The target was a glycosyl transferase from Bacillota.

Target sequence: MDNIKTFFKNQKEAAEAINYIIDSYWEDRIDEKNMIELLKGIMRNNDSLIFKDNEFVTLLKQKCGKRRLEIALKIKEQM

Starting nanobody, numbered sequentially along the chain: QLQLVESGGGLVQPGGSLRLSCAASGFISSSKALAWVRQPHGKGLEYIATIWPLINLKWYSDSVKGRFTISRDNAKNTLYLQMNSLKPEDTAMYYCARLRKYGGRFIIDYKGQGTQVTVSS

Modelled complex:
């Protein structure tokens, strides 16, 4: 967990990291608290890459899917 | 291990209401999303609703959206399903469950023994 990259060069890498973290929770590798903290870090550190006009960018919608982005959005609302 | 015990089922007329409870105990019940699923007699399991305890995200199937409300009392480790405007097609055995992803699919990790809901005139 401490070695997870939180700054990304492009939207694809950010999407893959978001998916990996949420899938890790779904696969019972991390708990909800850990998932929340990691996703907050990614969204904080890569805001301009992930969001445009207060919405997720199109590549994230396509790569992460509706259910994962609902989770991420709910967490962003707590930031 | 996670233990789930459902209660609150019964016989009710169409248009009526019931509130189901699920007592959860075990090492991970408070940090994992829990769900309600149901099984009509002779049919497969149908997903109903999920609640995420820390982010308070609630998901509903289209068949119950607007009529059912999922909630959780974290102090009591108890999951609830408030069912309003009940229809005969809601007749089923209701289970609280934890879902986990395995091999790219959601599977039921833990499930209680269920509580029967019967909606009939």
């Amino acid at each position: 967990m401490d070695n997870i990259k939180t700054f990304f060069k492009n939207q694809k890498e950010a999407a893959e990291a978001i998916n990996y973290i949420i899938d890790s929770y779904w696969e019972d590798r991390i708990d909800e608290k850990n998932m929340i903290e990691l996703l907050k870090g990614i969204m904080r550190n890569n805001d301009s890459l992930i969001f445009k006009d207060n919405e997720f960018v199109t590549l994230l919608k396509q790569k992460c899917g509706k259910r994962r982005l609902e989770i991420a959005l709910k967490i962003k609302e707590q930031m | 291990q996670l233990q789930l015990v459902e209660s609150g089922g019964g016989l009710v007329q169409p248009g009526g209401s019931l509130r189901l409870s699920c007592a959860a105990s075990g090492f991970i019940s408070s940090s994992k999303a829990l769900a309600w699923v149901r099984q009509p007699h002779g049919k497969g399991l149908e997903y109903i609703a999920t609640i995420w305890p820390l982010i308070n995200l609630k998901w509903y199937s289209d068949s119950v959206k607007g009529r059912f409300t999922i909630s959780r009392d974290n102090a009591k480790n108890t999951l609830y399903l408030q069912m309003n405007s009940l229809k005969p097609e809601d007749t089923a055995m209701y289970y609280c469950a934890r879902l986990r992803k395995y091999g790219g699919r959601f599977i039921i990790d833990y499930k209680g023994q269920g509580t029967q809901v019967t909606v009939s005139s």

All structures and outcomes described here were computed, and none was confirmed by experiment.

The first mutant changed binder lysine 32 to glutamine and gave a large predicted loss against the starting design, which served as the reference. Lys32 had rested against target Tyr25, formed a salt bridge with Asp28 and donated a hydrogen bond to the backbone of Ile30. Glutamine is both shorter and uncharged, but the mutant could not be placed reliably on the target, so it was unclear which difference mattered.

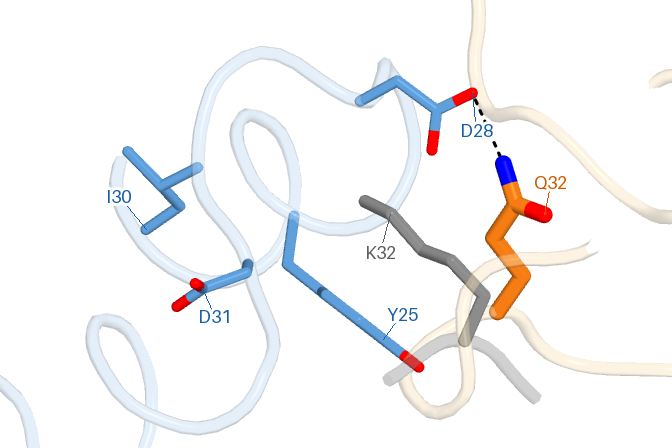
Binder lysine 32 to glutamine, with the old side chain in gray, the new one in orange, and target Tyr25, Asp28, Ile30 and Asp31 in blue. The close-ups each come from a single predicted structure, whose polar contacts are dashed; only those that persist from model to model count as bonds in the text.

Changing lysine 32 to tyrosine was favored by the calculation, and this mutant became the reference. Tyr32 gave up the lysine's contacts and found no lasting partner, but the binder shifted. Its Trp52 now reached target Trp26, its Leu57 met target Lys74, and its Lys101 hydrogen-bonded to the backbone of target Tyr25. In exchange, binder Ala33 lost its backbone hydrogen bond to Tyr25, and binder Trp59 left target Arg67 and Glu70. The benefit probably arose indirectly, from the new seating.

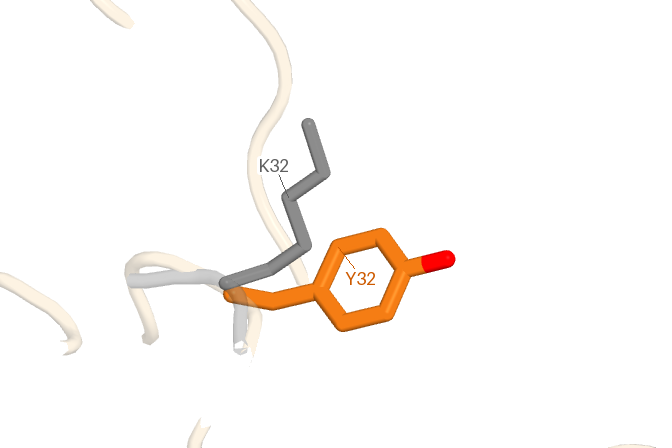
Binder lysine 32 to tyrosine, with the earlier binder superimposed on the new pose.

A mutant combining isoleucine 55 to leucine with phenylalanine 106 to tyrosine underperformed badly in silico. Binder Ile55 had nestled among target Ile36, Lys74 and Ile75, its backbone hydrogen-bonded to Glu32 and Gln78, while binder Phe106 lay against target Trp26. Moving a branch point and adding a hydroxyl are modest changes, yet no dependable complex emerged. Either replacement could have been responsible.

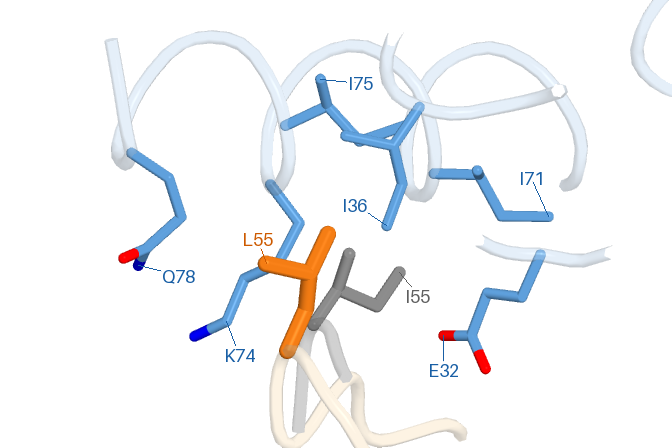
Binder isoleucine 55 to leucine, among target Glu32, Ile36, Ile71, Lys74, Ile75 and Gln78.

Glycine 104 to arginine was predicted to weaken binding sharply. The glycine backbone had hydrogen-bonded to target Arg67. The arginine instead leaned on target Trp26 and brought its positive charge near Arg68. Binder Trp52 lost its packing with target Trp26 and Glu32, and binder Lys101 its packing with Trp26. Charge repulsion and the disturbance of these neighbors probably outweighed the added contact.

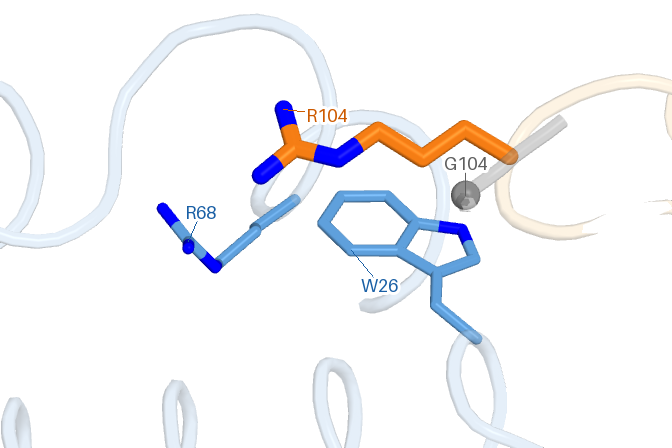
Binder glycine 104 to arginine, beside target Trp26 and Arg68.

Pairing glycine 104 to alanine with phenylalanine 106 to methionine brought a large predicted loss. In the reference, these residues supplied the backbone hydrogen bond to target Arg67 and a ring against target Trp26; the mutant had no trustworthy placement. Alanine restricts the backbone more than glycine, and methionine lacks a flat aromatic face, but the two effects could not be separated.

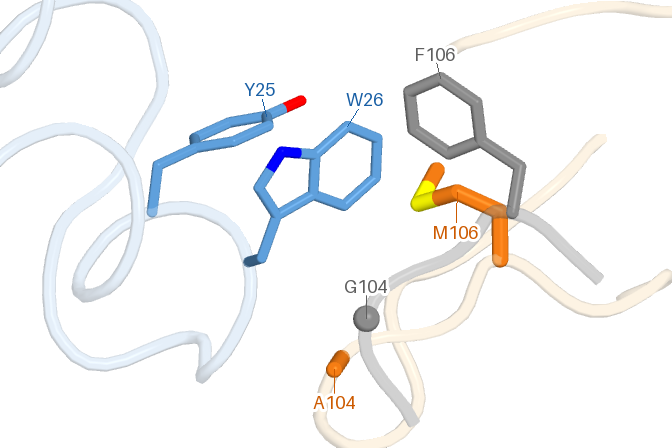
Binder glycine 104 to alanine and phenylalanine 106 to methionine, overlaid on the reference pose near target Tyr25 and Trp26.

Isoleucine 55 to glutamate together with leucine 57 to tyrosine was strongly disfavored by the calculation. The original side chains had covered a largely nonpolar helical surface, Ile55 meeting target Ile36, Lys74 and Ile75, and Leu57 meeting target Glu70, Ile71 and Lys74. Burying a carboxylate or fitting a larger ring there may have been costly, although the modelled complex was too uncertain to show it.

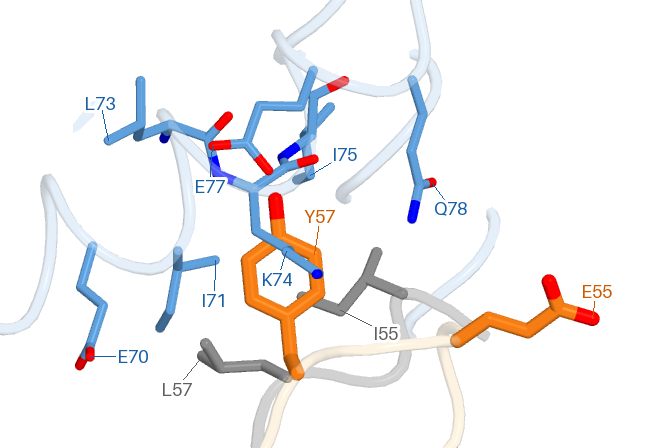
Binder isoleucine 55 to glutamate and leucine 57 to tyrosine, overlaid on the reference pose along target Glu70, Ile71, Lys74, Ile75 and Gln78.

With asparagine 56 to leucine, the binder outperformed the reference in silico, and the replacement was carried forward. Both residues only grazed target Lys74, so the contacts did not explain the gain.

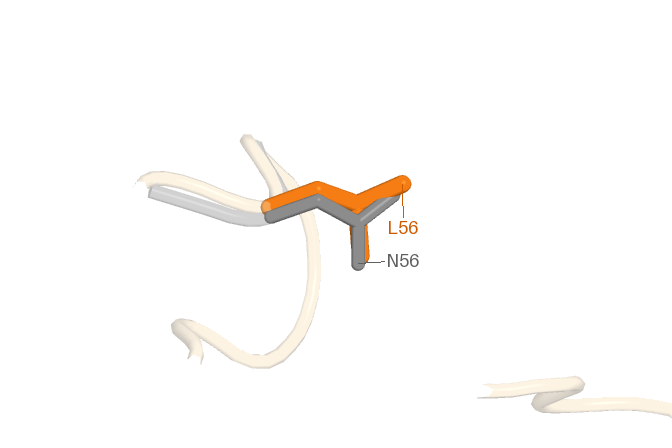
Binder asparagine 56 to leucine.

Leucine 56 to isoleucine, made alongside arginine 105 to serine, was predicted to weaken binding greatly. Before and after, position 56 merely brushed target Lys74 and position 105 target Trp26. The losses appeared elsewhere: binder Trp52 came away from target Glu32 and Met35, and binder Leu57 from target Ile71. One or both of these peripheral positions may have helped to hold the contacting loops in shape.

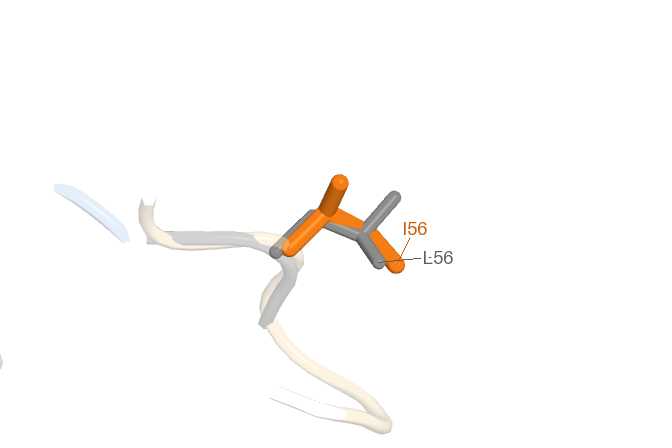
Binder leucine 56 to isoleucine.

The mutant carrying leucine 54 to asparagine and glycine 104 to glutamate fell far short of the reference in silico. Binder Leu54 had lain across target Glu32, Lys33 and Ile36, with a backbone hydrogen bond to Glu32, whereas Gly104 in this reference only skimmed target Trp26. No credible binding geometry was found. The loss of nonpolar surface at 54 and the arrival of a charged side chain at 104 were both plausible causes.

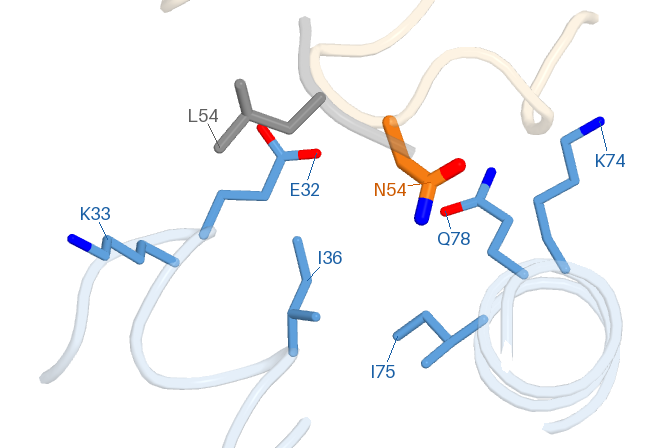
Binder leucine 54 to asparagine, overlaid on the reference pose near target Glu32, Lys33, Ile36, Lys74, Ile75 and Gln78.

Glycine 104 to arginine, now made in the Leu56 background, gave a predicted loss. Unlike the glycine, the arginine pressed against target Trp26, but it also approached the positive charge of Arg67. Binder Ile55 gained contact with target Ile71, and the backbones of binder Leu54 and Gly103 hydrogen-bonded to target Gln78 and Asp28, respectively. These additions apparently did not compensate for binder Trp52 withdrawing from target Trp26, Glu32 and Met35.

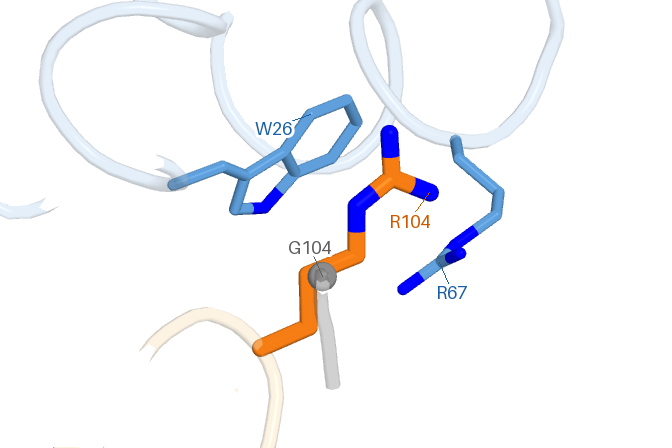
Binder glycine 104 to arginine, beside target Trp26 and Arg67.

When tryptophan 52 to phenylalanine was combined with glycine 104 to histidine, the calculation heavily disfavored the result. The broad indole of Trp52 had spanned target Tyr25, Trp26, Glu32, Met35 and Ile71, while Gly104 sat at the fringe of Trp26. A smaller ring might have underfilled that site, and histidine might have crowded its edge, but the mutant's position was too uncertain to tell.

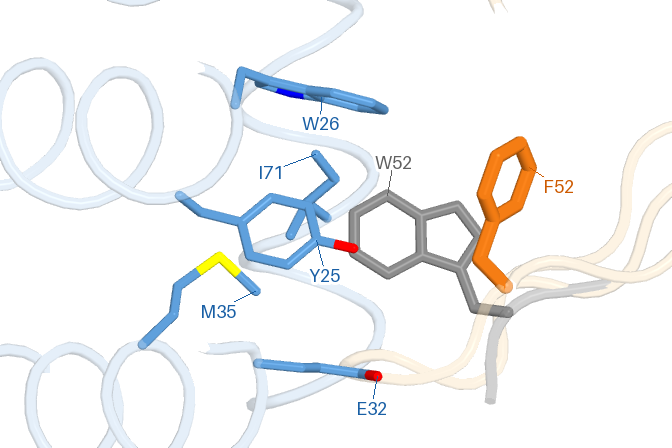
Binder tryptophan 52 to phenylalanine, overlaid on the reference pose among target Tyr25, Trp26, Glu32, Met35 and Ile71.

On its own, phenylalanine 106 to threonine produced a large predicted loss. Phe106 had engaged only target Trp26, yet without it the binder had no well-defined place on the target. A small polar side chain presumably could not reproduce the packing of one aromatic ring against another.

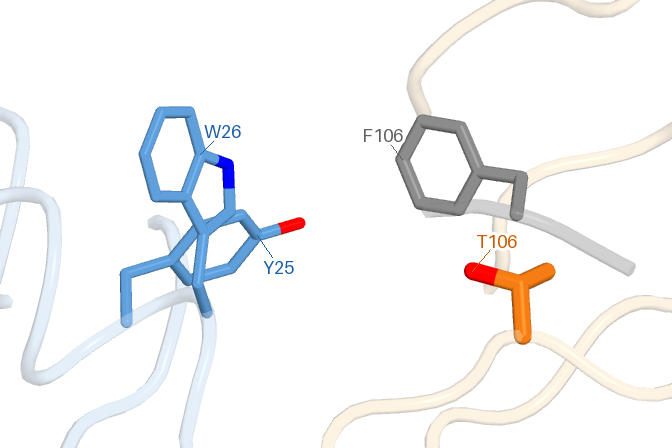
Binder phenylalanine 106 to threonine, near target Tyr25 and Trp26.

Shortening leucine 57 to valine made the binder underperform by a wide margin in silico. Leucine had reached target Glu70, Ile71 and Lys74, whereas valine retained only Lys74. Binder Ile55 also lost its backbone hydrogen bond to target Gln78, although binder Lys101 gained packing with target Asp28. Since valine is also nonpolar, reach and shape appeared to matter here.

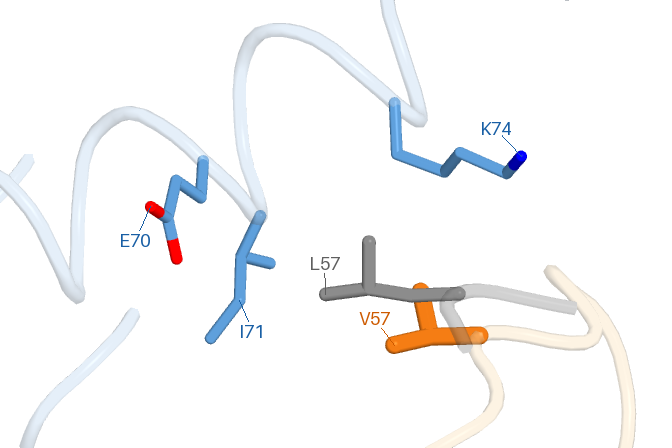
Binder leucine 57 to valine, facing target Glu70, Ile71 and Lys74.

Phenylalanine 106 to isoleucine was predicted to weaken binding severely. The ring that had met target Trp26 was gone, and no reliable complex was obtained. Taken with the threonine result, this suggested that hydrophobicity alone was insufficient, and that the position needed the length or flat face of phenylalanine.

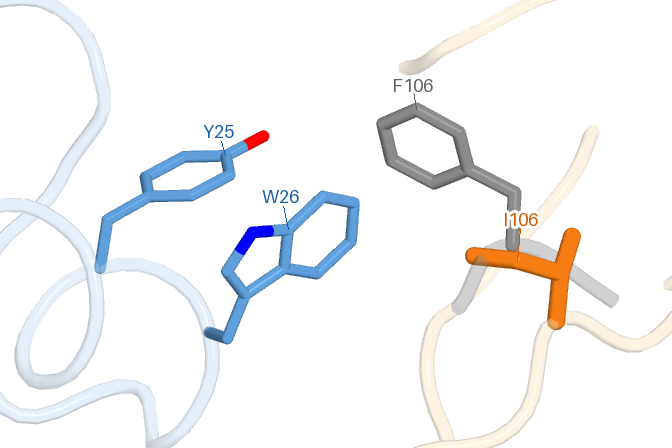
Binder phenylalanine 106 to isoleucine, overlaid on the reference pose near target Tyr25 and Trp26.

The joint replacement of isoleucine 55 to threonine and leucine 57 to phenylalanine was strongly disfavored by the calculation. Thr55 kept the backbone hydrogen bonds and the contact with target Ile36, and added a hydrogen bond to Glu32, but it no longer covered Lys74 or Ile75. Phe57 scarcely reached target Lys74 and abandoned Glu70 and Ile71. Binder Lys101 traded its hydrogen bond to target Tyr25 for packing with Asp28. The extra polar contact seemed a poor exchange for the packing lost at both positions.

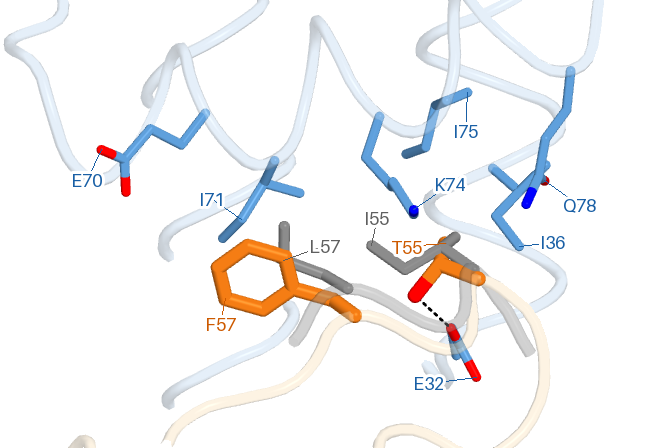
Binder isoleucine 55 to threonine and leucine 57 to phenylalanine, with target Glu32, Ile36, Glu70, Ile71, Lys74, Ile75 and Gln78.

Serine 29 to phenylalanine with leucine 34 to methionine was predicted to strengthen binding, and the mutant became the reference. Neither binder position held a persistent contact with the target before or after. An effect on the nanobody's own packing was conceivable, but the contacts offered no explanation, and neither replacement could be credited alone.

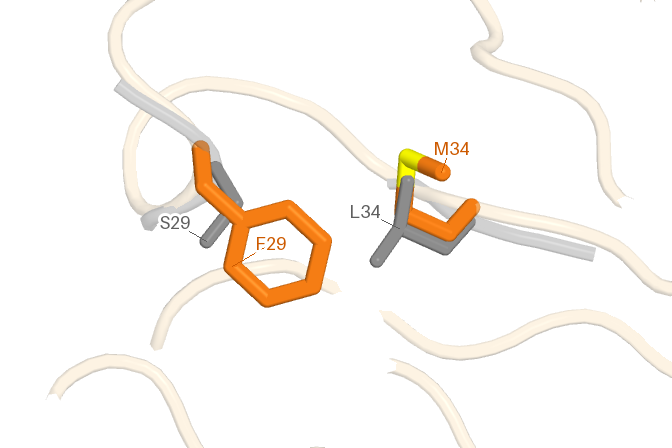
Binder serine 29 to phenylalanine and leucine 34 to methionine.

Introduced into this reference, glycine 104 to arginine underperformed in silico. Arg104 preserved the glycine's backbone hydrogen bond to target Arg67 and added packing with Trp26, but lay near the like charge of Arg68. Binder Ile55 gained target Ile71, while binder Trp52 parted from target Trp26, Glu32 and Met35. In every background, then, this arginine met a positive neighbor and loosened Trp52, which together probably accounted for its cost.

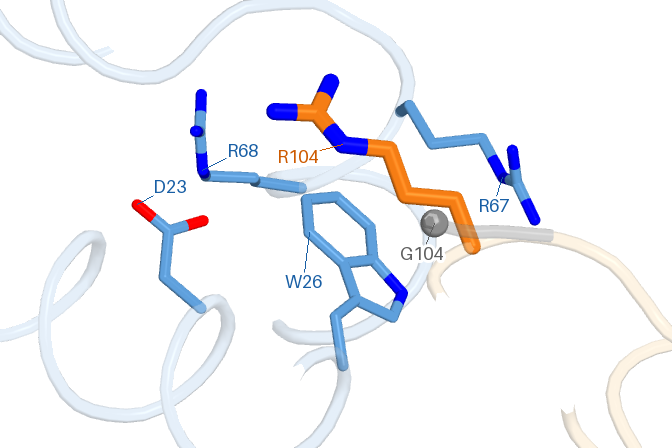
Binder glycine 104 to arginine, with target Asp23, Trp26, Arg67 and Arg68.

The best design overall carried serine 29 to phenylalanine, lysine 32 to tyrosine, leucine 34 to methionine and asparagine 56 to leucine. It far outperformed the starting nanobody in silico, and its interface was predicted with confidence.

Final sequence: QLQLVESGGGLVQPGGSLRLSCAASGFIFSSYAMAWVRQPHGKGLEYIATIWPLILLKWYSDSVKGRFTISRDNAKNTLYLQMNSLKPEDTAMYYCARLRKYGGRFIIDYKGQGTQVTVSS

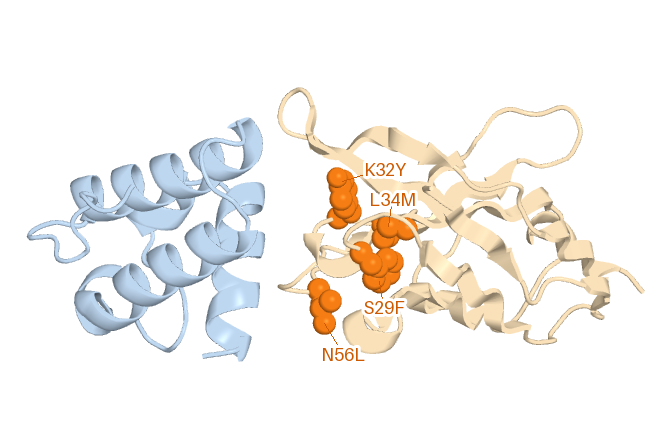
The whole final complex, with the target in pale blue, the binder in pale orange and the side chains that differ from the start as orange spheres.

Against this target, the predictions favored a binder that laid closely fitted nonpolar side chains across a mostly helical surface. Binder Trp52 was central, bridging target Tyr25, Trp26, Glu32, Met35 and Ile71. Binder Pro53, Leu54, Ile55 and Leu57 extended the cover over target Glu32, Lys33, Ile36, Glu70, Ile71, Lys74 and Ile75, supported by backbone hydrogen bonds to Glu32 and Gln78. Around target Trp26, the preferred binder kept phenylalanine at 106 and glycine at 104, with its Lys101 lying against target Tyr25 and Trp26 and forming a salt bridge with Asp28.

The calculation disfavored a shorter side chain at binder position 57, removal of the ring at 106, and arginine at 104 near target Arg67 and Arg68. Polar residues at 54 or 55 and a smaller ring at 52 also appeared in poorly ranked mutants, though only alongside other replacements. The predicted gains came from keeping the main contact residues and placing aromatic or nonpolar side chains where the binder made little or no contact in the final complex: Tyr32, Leu56, and Phe29 together with Met34.